Minibinder substitutions against a HigA family antitoxin

The target is a HigA family addiction module antitoxin from Idiomarinaceae, or possibly one domain of it. Its binding site combines an N-terminal loop with a neighboring group of helices.

Target sequence: MRLQMNRVPTHPGTVLLERILKPRQLSLQKAAVNLGVSAKHLSEITRAMKPVTPSMAYRIELATGFSAEMFLRMQIKHDLYQLRQQHFDDVTAIT

Starting binder, 85 residues: MTRLQRRIAAILLPASAEVLALVRNADPSITDAELDARFDKILDRFKAKIEKEGEEAGGTPEAQADVMKALGRLISVYYFAQLEQ

Here is the predicted structure of the unmutated complex.
Amino acid sequence: MRLQMNRVPTHPGTVLLERILKPRQLSLQKAAVNLGVSAKHLSEITRAMKPVTPSMAYRIELATGFSAEMFLRMQIKHDLYQLRQQHFDDVTAIT
Amino acid sequence: MTRLQRRIAAILLPASAEVLALVRNADPSITDAELDARFDKILDRFKAKIEKEGEEAGGTPEAQADVMKALGRLISVYYFAQLEQ
């Protein structure tokens, strides 16, 4: 039997920080101007404290060419992983 | 499509194939850090080619934007391939 290797899904804000901001030596302040958002909001995303929303994903695509769909799929995978770690007493199967 | 955009597309085709092969053939037991390191080697090689094309096209703001978007597309291939696993 082969066990599937499970890794913690990368938060899309980490990709924004590590693959866009750091390689370009862009400060959060300058990147926030390019994206049309507050530096505080952008900082929270890069620290995985806030989600990359569809609006933010599209802003990133317009500014950088990184796929908005990529960011949204990463966010979904991250969120579902976190939810699967929780217990829901109030849900029963539909039959 | 501009001449620069055509030359970049010709680089992105084999680059994307190498990235897809990396992700699809990787041993499931390797760490995320090791997979990233292998991807970085591919990225560095093709980034140099794409950036050279941008400089040969004049290094204008338009050329720099085309280069940035091409790198974004290539990095997106890496993450899309992982999402399909």

The site runs from target residues Q4 to V8 and T10, across the helical V15, R19 and R24, through the turn at T64 to S67, and on to M70, R73, M74 and K77 in the following helix. The starting binder sets D32, D36, F39 and D40 of its helix 2 against target R7 and R19, while its helix 3, from M68 to L83, covers the rest. Every structure and binding outcome here comes from computation, not measurement. Each mutant carries one substitution on the baseline, meaning the best design up to that point.

The modeled complex suggests that M68F, compared with the starting design, does not change binding. Binder M68, in helix 3, rests against target R24 and T64, and the phenylalanine ring takes up the same partners. Exchanging a flexible hydrophobic side chain for an aromatic one seems to add nothing here, and the baseline stays.

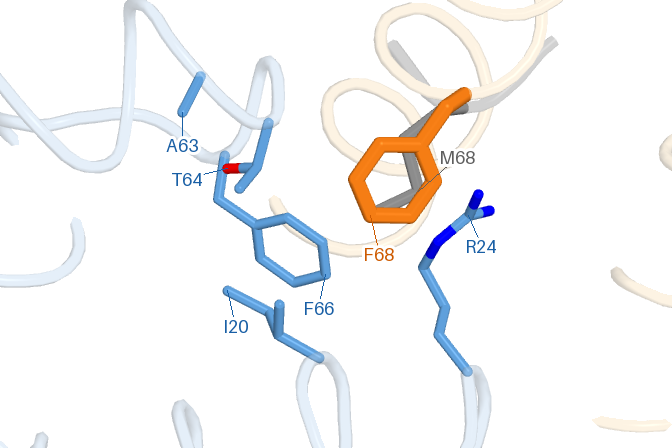
M68F with target I20, R24, A63, T64 and F66, showing the old side chain in gray, the new one in orange and target residues in blue. Only one of the repeated predictions is pictured each time, with dashes for its possible hydrogen bonds; only those that persist from model to model count as bonds in the text.

If A48R is tested, it should come out level with the baseline. Position 48, in binder helix 2, has no consistent contact with the target as either alanine or arginine, so the added charge has no partner there. Elsewhere, binder M68 loses touch with target T64 at no evident cost. A48 is retained.

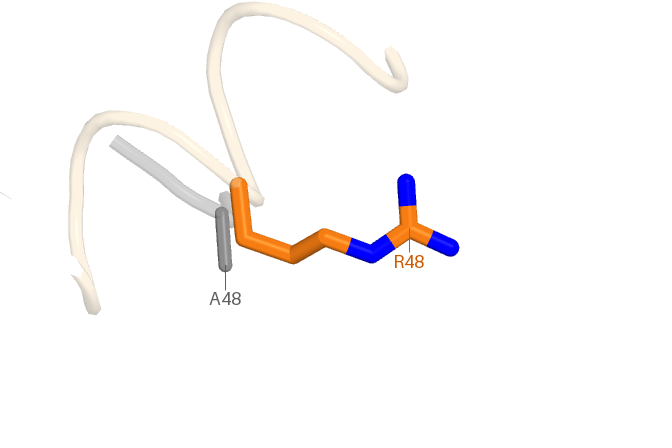
A48R, with no target residue near enough to draw.

The M68E variant is predicted to bind the target better. Where methionine lay against target R24 and T64, glutamate only grazes R24. Binder K69 also leaves target G65, binder S76 loses its hydrogen bond to the backbone of target S67, and binder F80 leaves target R73. These losses do not explain a gain. One inference is that a negative charge near R24 offers an attraction that neither methionine nor phenylalanine can. M68E joins the baseline.

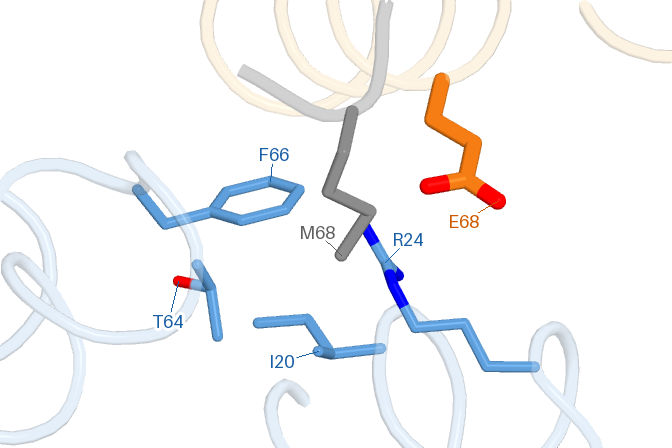
M68E with target I20, R24, T64 and F66.

With I30E, predicted binding comes out stronger than for the baseline. Residue 30 lies in the binder loop leading into helix 2, and its backbone hydrogen bonds to target R7 both before and after, so direct contacts do not account for the difference. A carboxylate may simply suit the positively charged surroundings of the target's N-terminal loop better than isoleucine does. I30E is carried forward.

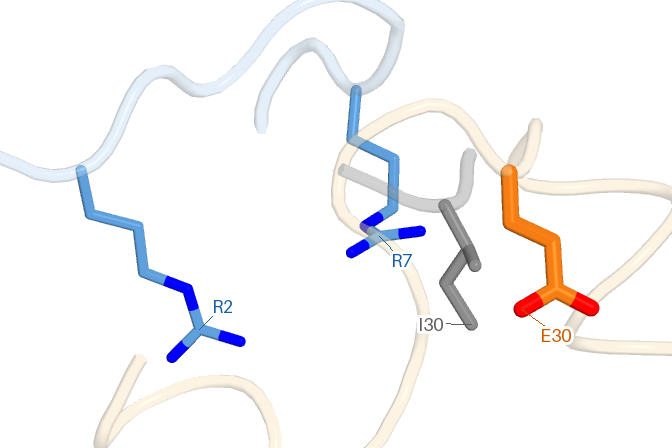
I30E with target R2 and R7.

The model suggests that L83Y greatly loosens binding relative to the baseline. Binder L83, near the end of helix 3, nestles among target R73, M74 and K77. Tyrosine keeps K77 but otherwise turns to target P9 and a hydrogen bond with the T10 backbone, and the whole binder shifts. Binder Y79 trades its packing against target R19 and M70 for T10, and binder E30 loses its backbone bond to target R7. A new salt bridge from binder D36 to R7 and a contact from binder S76 to M70 do not compensate. The ring is probably too large for the space leucine fills, and L83 stays.

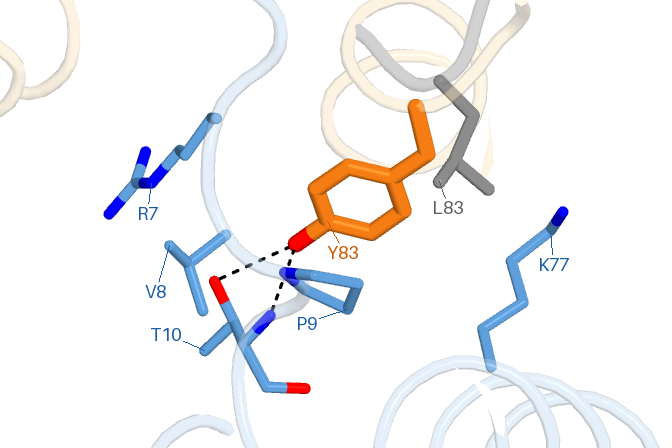
L83Y, with the old binder laid onto the new pose, beside target R7, V8, P9, T10 and K77.

In a test, S29Q should finish even with the baseline. Binder S29, in the loop before helix 2, only brushes target N6, and the longer glutamine finds no lasting partner. So marginal a contact appears dispensable, and the substitution is not adopted.

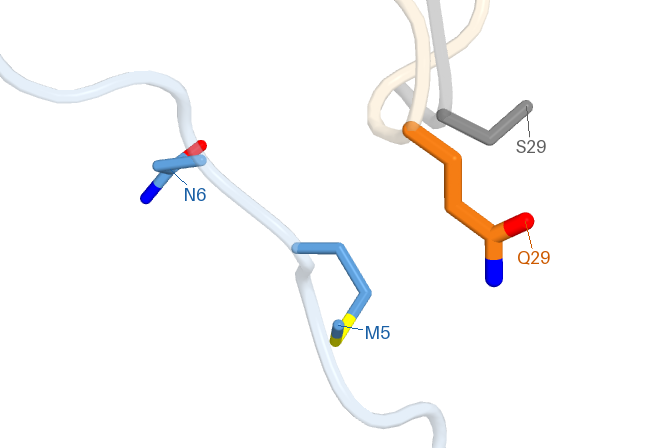
S29Q with target M5 and N6.

The D32N variant is expected to bind better than the baseline. Binder D32, at the start of helix 2, lies against target R7, though the salt bridge it made in the starting design is no longer seen. Asparagine preserves the packing and adds a hydrogen bond to the backbone of target V8. Its amide can donate a hydrogen bond, which a charged carboxylate cannot, and this plausibly accounts for the gain. D32N enters the baseline.

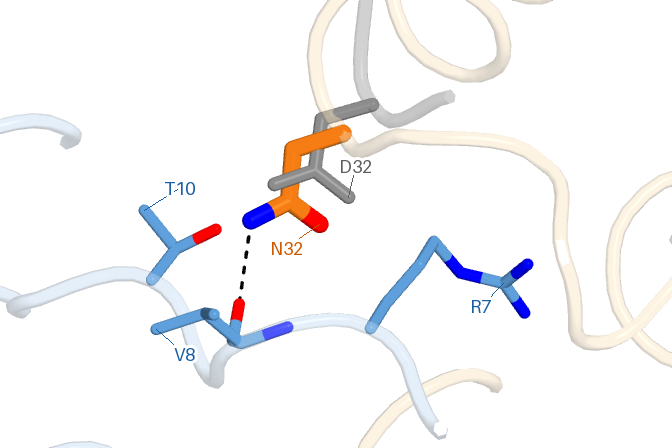
D32N with target R7, V8 and T10.

With G72T, computed binding is stronger than for the baseline. Glycine at this position in binder helix 3 hardly reaches target F66, whereas threonine sits against it. Binder E68, one helical turn away, now also forms a salt bridge with target R24. The likely reading is that a small side chain fills a gap beside the aromatic ring and helps seat this part of the helix. G72T is kept along with the earlier M68E/I30E/D32N.

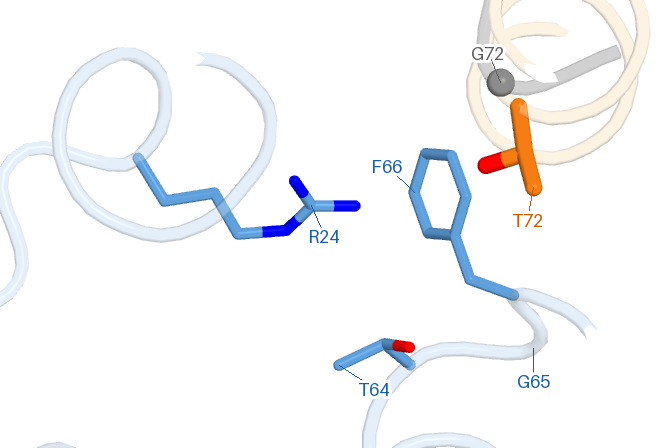
G72T with target R24, T64, G65 and F66.

The modeled complex indicates that E84D leaves binding unchanged. In the baseline, binder E84 at the end of helix 3 forms a salt bridge with target R73, and aspartate does the same despite being a methylene shorter. The long, flexible arginine can presumably meet either acid. E84 remains.

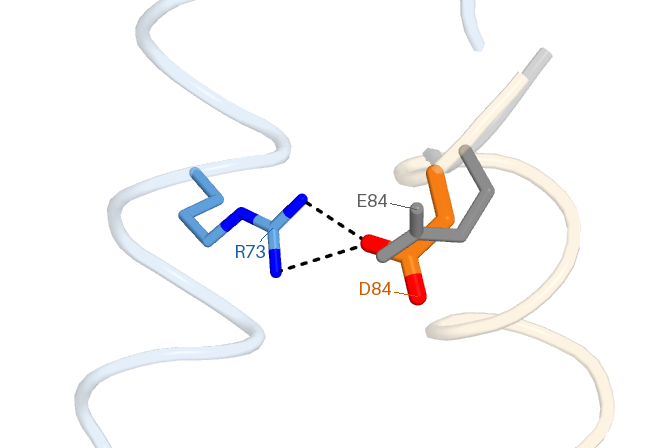
E84D with target R73.

If L35M is tested, it should be on a par with the baseline. Binder L35, in helix 2, leans on target R7, as does the methionine that replaces it. Both offer a nonpolar surface to an arginine with a long aliphatic stem, and branching seems to matter little. The baseline is unchanged.

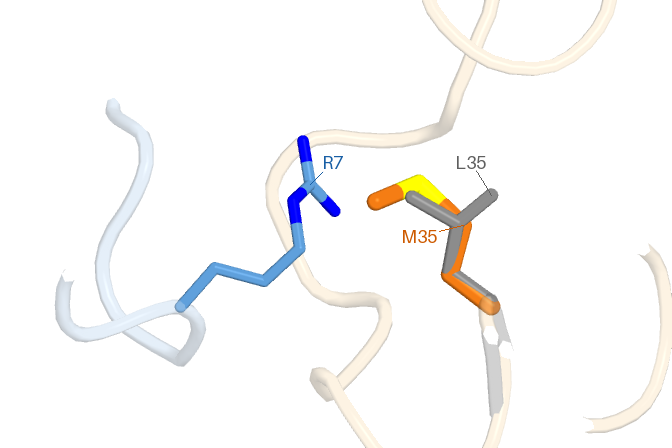
L35M with target R7.

The P28S variant is predicted to bind about as well as the baseline. Binder P28, in the loop before helix 2, skims target Q4, M5, N6 and R7, while serine settles against Q4 alone. Swapping diffuse, light contact for a firmer local one appears to be an even trade, and proline is retained.

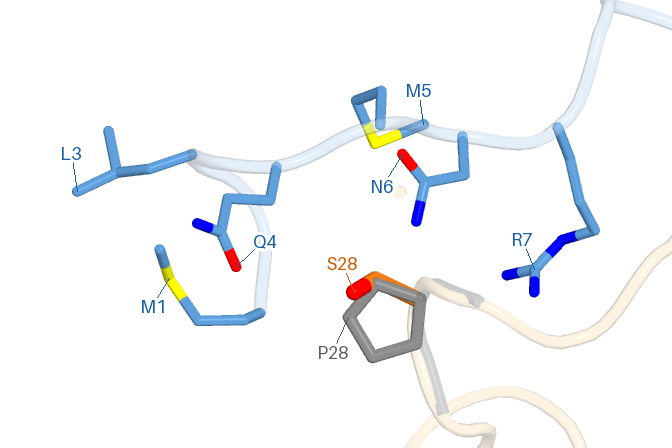
P28S with target M1, L3, Q4, M5, N6 and R7.

With F80E, modeled binding comes out about equal to the baseline. Binder F80, in helix 3, touched target S67, E69, M70 and R73 in the starting design, but by now its only steady partner is M70. Glutamate maintains that contact, although the neighboring binder Y79 loses its own with M70. An aromatic ring therefore seems unnecessary at position 80. F80E is not carried forward.

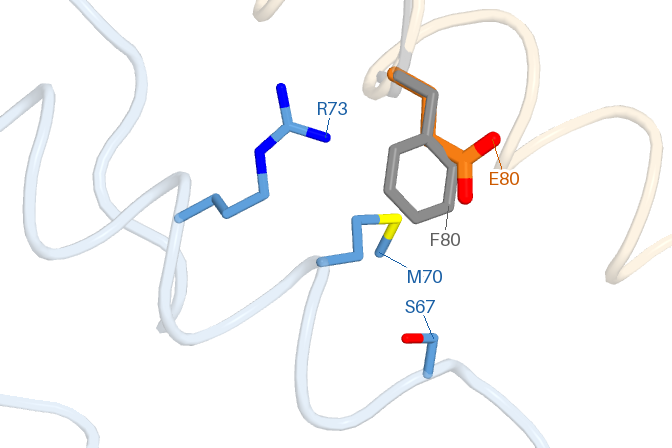
F80E with target S67, M70 and R73.

The model suggests that Q85F neither tightens nor loosens binding. Q85 is the binder's C-terminal residue and makes only glancing contact with target K77. Phenylalanine makes no stable contact at all, so the extra hydrophobic surface apparently goes unused. Q85 stays.

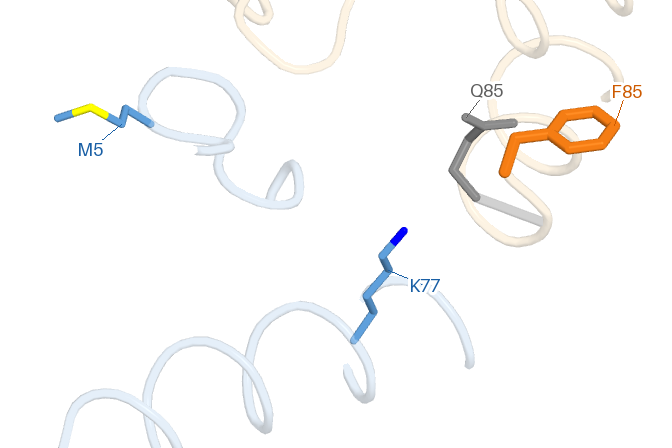
Q85F with target M5 and K77.

Put to the test, N32T should match the baseline. Threonine gives up the packing that binder N32 has against target R7 but preserves the hydrogen bond to the V8 backbone. Its hydroxyl, like the asparagine amide, is a neutral donor, which supports the inference that this bond is what separates both from aspartate. The baseline keeps N32.

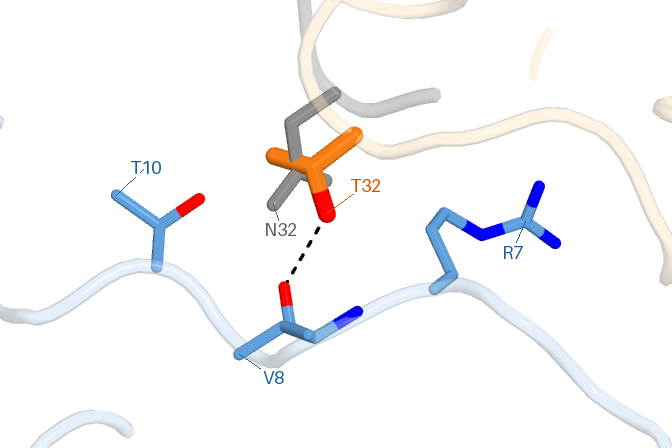
N32T with target R7, V8 and T10.

The F80Y variant is expected to bind about as well as the baseline. Tyrosine holds on to target M70, as phenylalanine does, and adds packing against target E69 and hydrogen bonds to S67 and E69. The richer contacts bring no predicted benefit, perhaps because these polar groups are equally well served by water. F80 is retained.

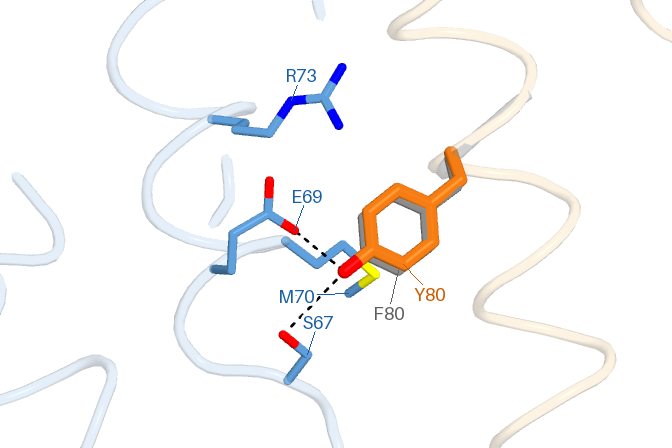
F80Y with target S67, E69, M70 and R73.

With A26V, predicted binding is roughly that of the baseline. Binder A26, in the loop before helix 2, is just within reach of target R7, and the bulkier valine makes fuller contact. Binder F80 also regains target S67. Since binder N32 and L35 already lie against R7, more cover may add little. The substitution is left out.

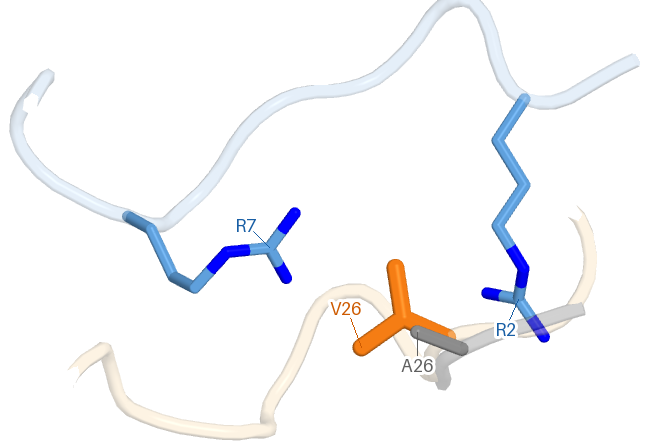
A26V with target R2 and R7.

The modeled complex suggests that L83W loosens binding to the target by a large margin. Tryptophan still meets target R73 and K77, but it touches I76 in place of M74, and binder F80 picks up R73. As with tyrosine, a large aromatic side chain forfeits leucine's contact with M74. Together the two mutants point to a spot that suits a compact aliphatic group, and L83 stays.

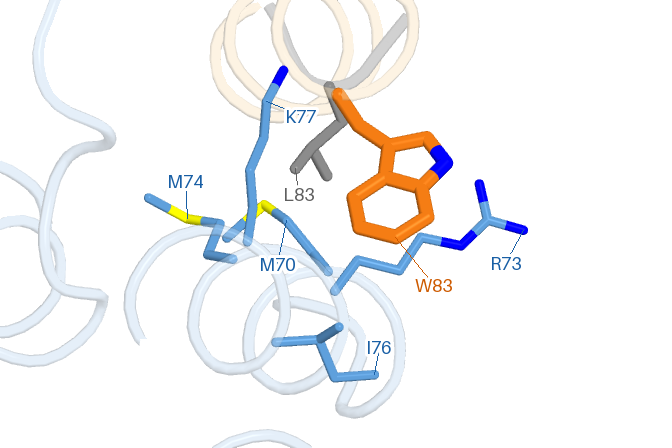
L83W with target M70, R73, M74, I76 and K77.

If E30D is tested, it should come out level with the baseline. Aspartate preserves the hydrogen bond from the backbone of binder residue 30 to target R7. The similar behavior of the two acids fits the idea that their advantage over isoleucine lies in charge or polarity, with length mattering little. E30 is kept.

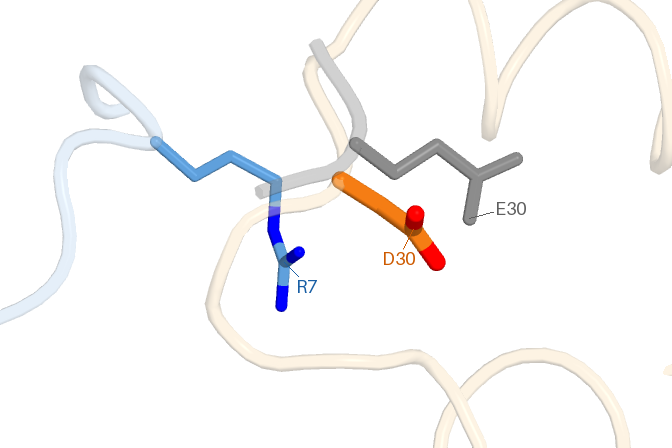
E30D with target R7.

The best design overall is I30E/D32N/M68E/G72T. It is predicted to bind far better than the starting design, and its interface is modeled with confidence.

Final sequence: MTRLQRRIAAILLPASAEVLALVRNADPSETNAELDARFDKILDRFKAKIEKEGEEAGGTPEAQADVEKALTRLISVYYFAQLEQ

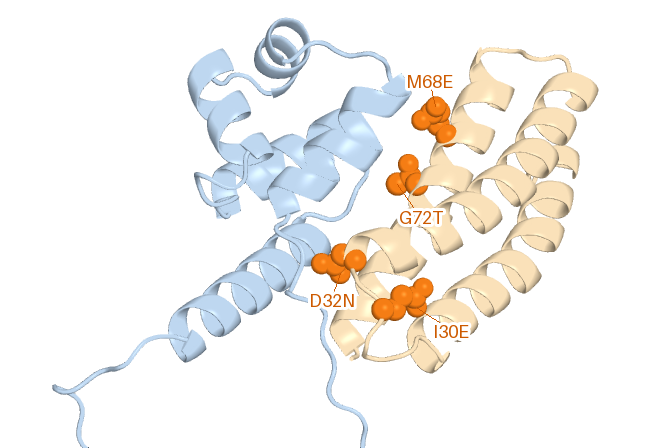
The final complex, with the target in pale blue, the binder in pale orange and the side chains that differ from the start as orange spheres.

The predictions favor a binder that lays nonpolar side chains along the target's helices and places acids near its arginines. At the center, binder F39, I75 and Y79 lie against target R19, which also forms salt bridges with D36 and D40 and a hydrogen bond with Y79. I75 further covers target F66, and Y79 covers V15, M70 and M74. These positions are not varied, so their importance is inferred from structure alone. Beside them, the models prefer threonine to glycine at binder position 72, against target F66, and glutamate to methionine or phenylalanine at 68, facing target R24. Position 83 is best served by leucine among target R73, M74 and K77, and either acid at 84 pairs with R73.

At the target's N-terminal loop, the predictions favor an acid at binder position 30, a neutral hydrogen bond donor such as asparagine or threonine at 32 for the V8 backbone, and leucine or methionine at 35 against R7, which the backbones of binder D27 and E30 also hold. Binder positions 26, 28, 29, 48, 80 and 85 tolerate the substitutions tried without gaining from them, so added contacts alone are a poor guide. The clearest thing to avoid is a bulky aromatic at 83, where both tyrosine and tryptophan lose target M74 and sharply weaken predicted binding.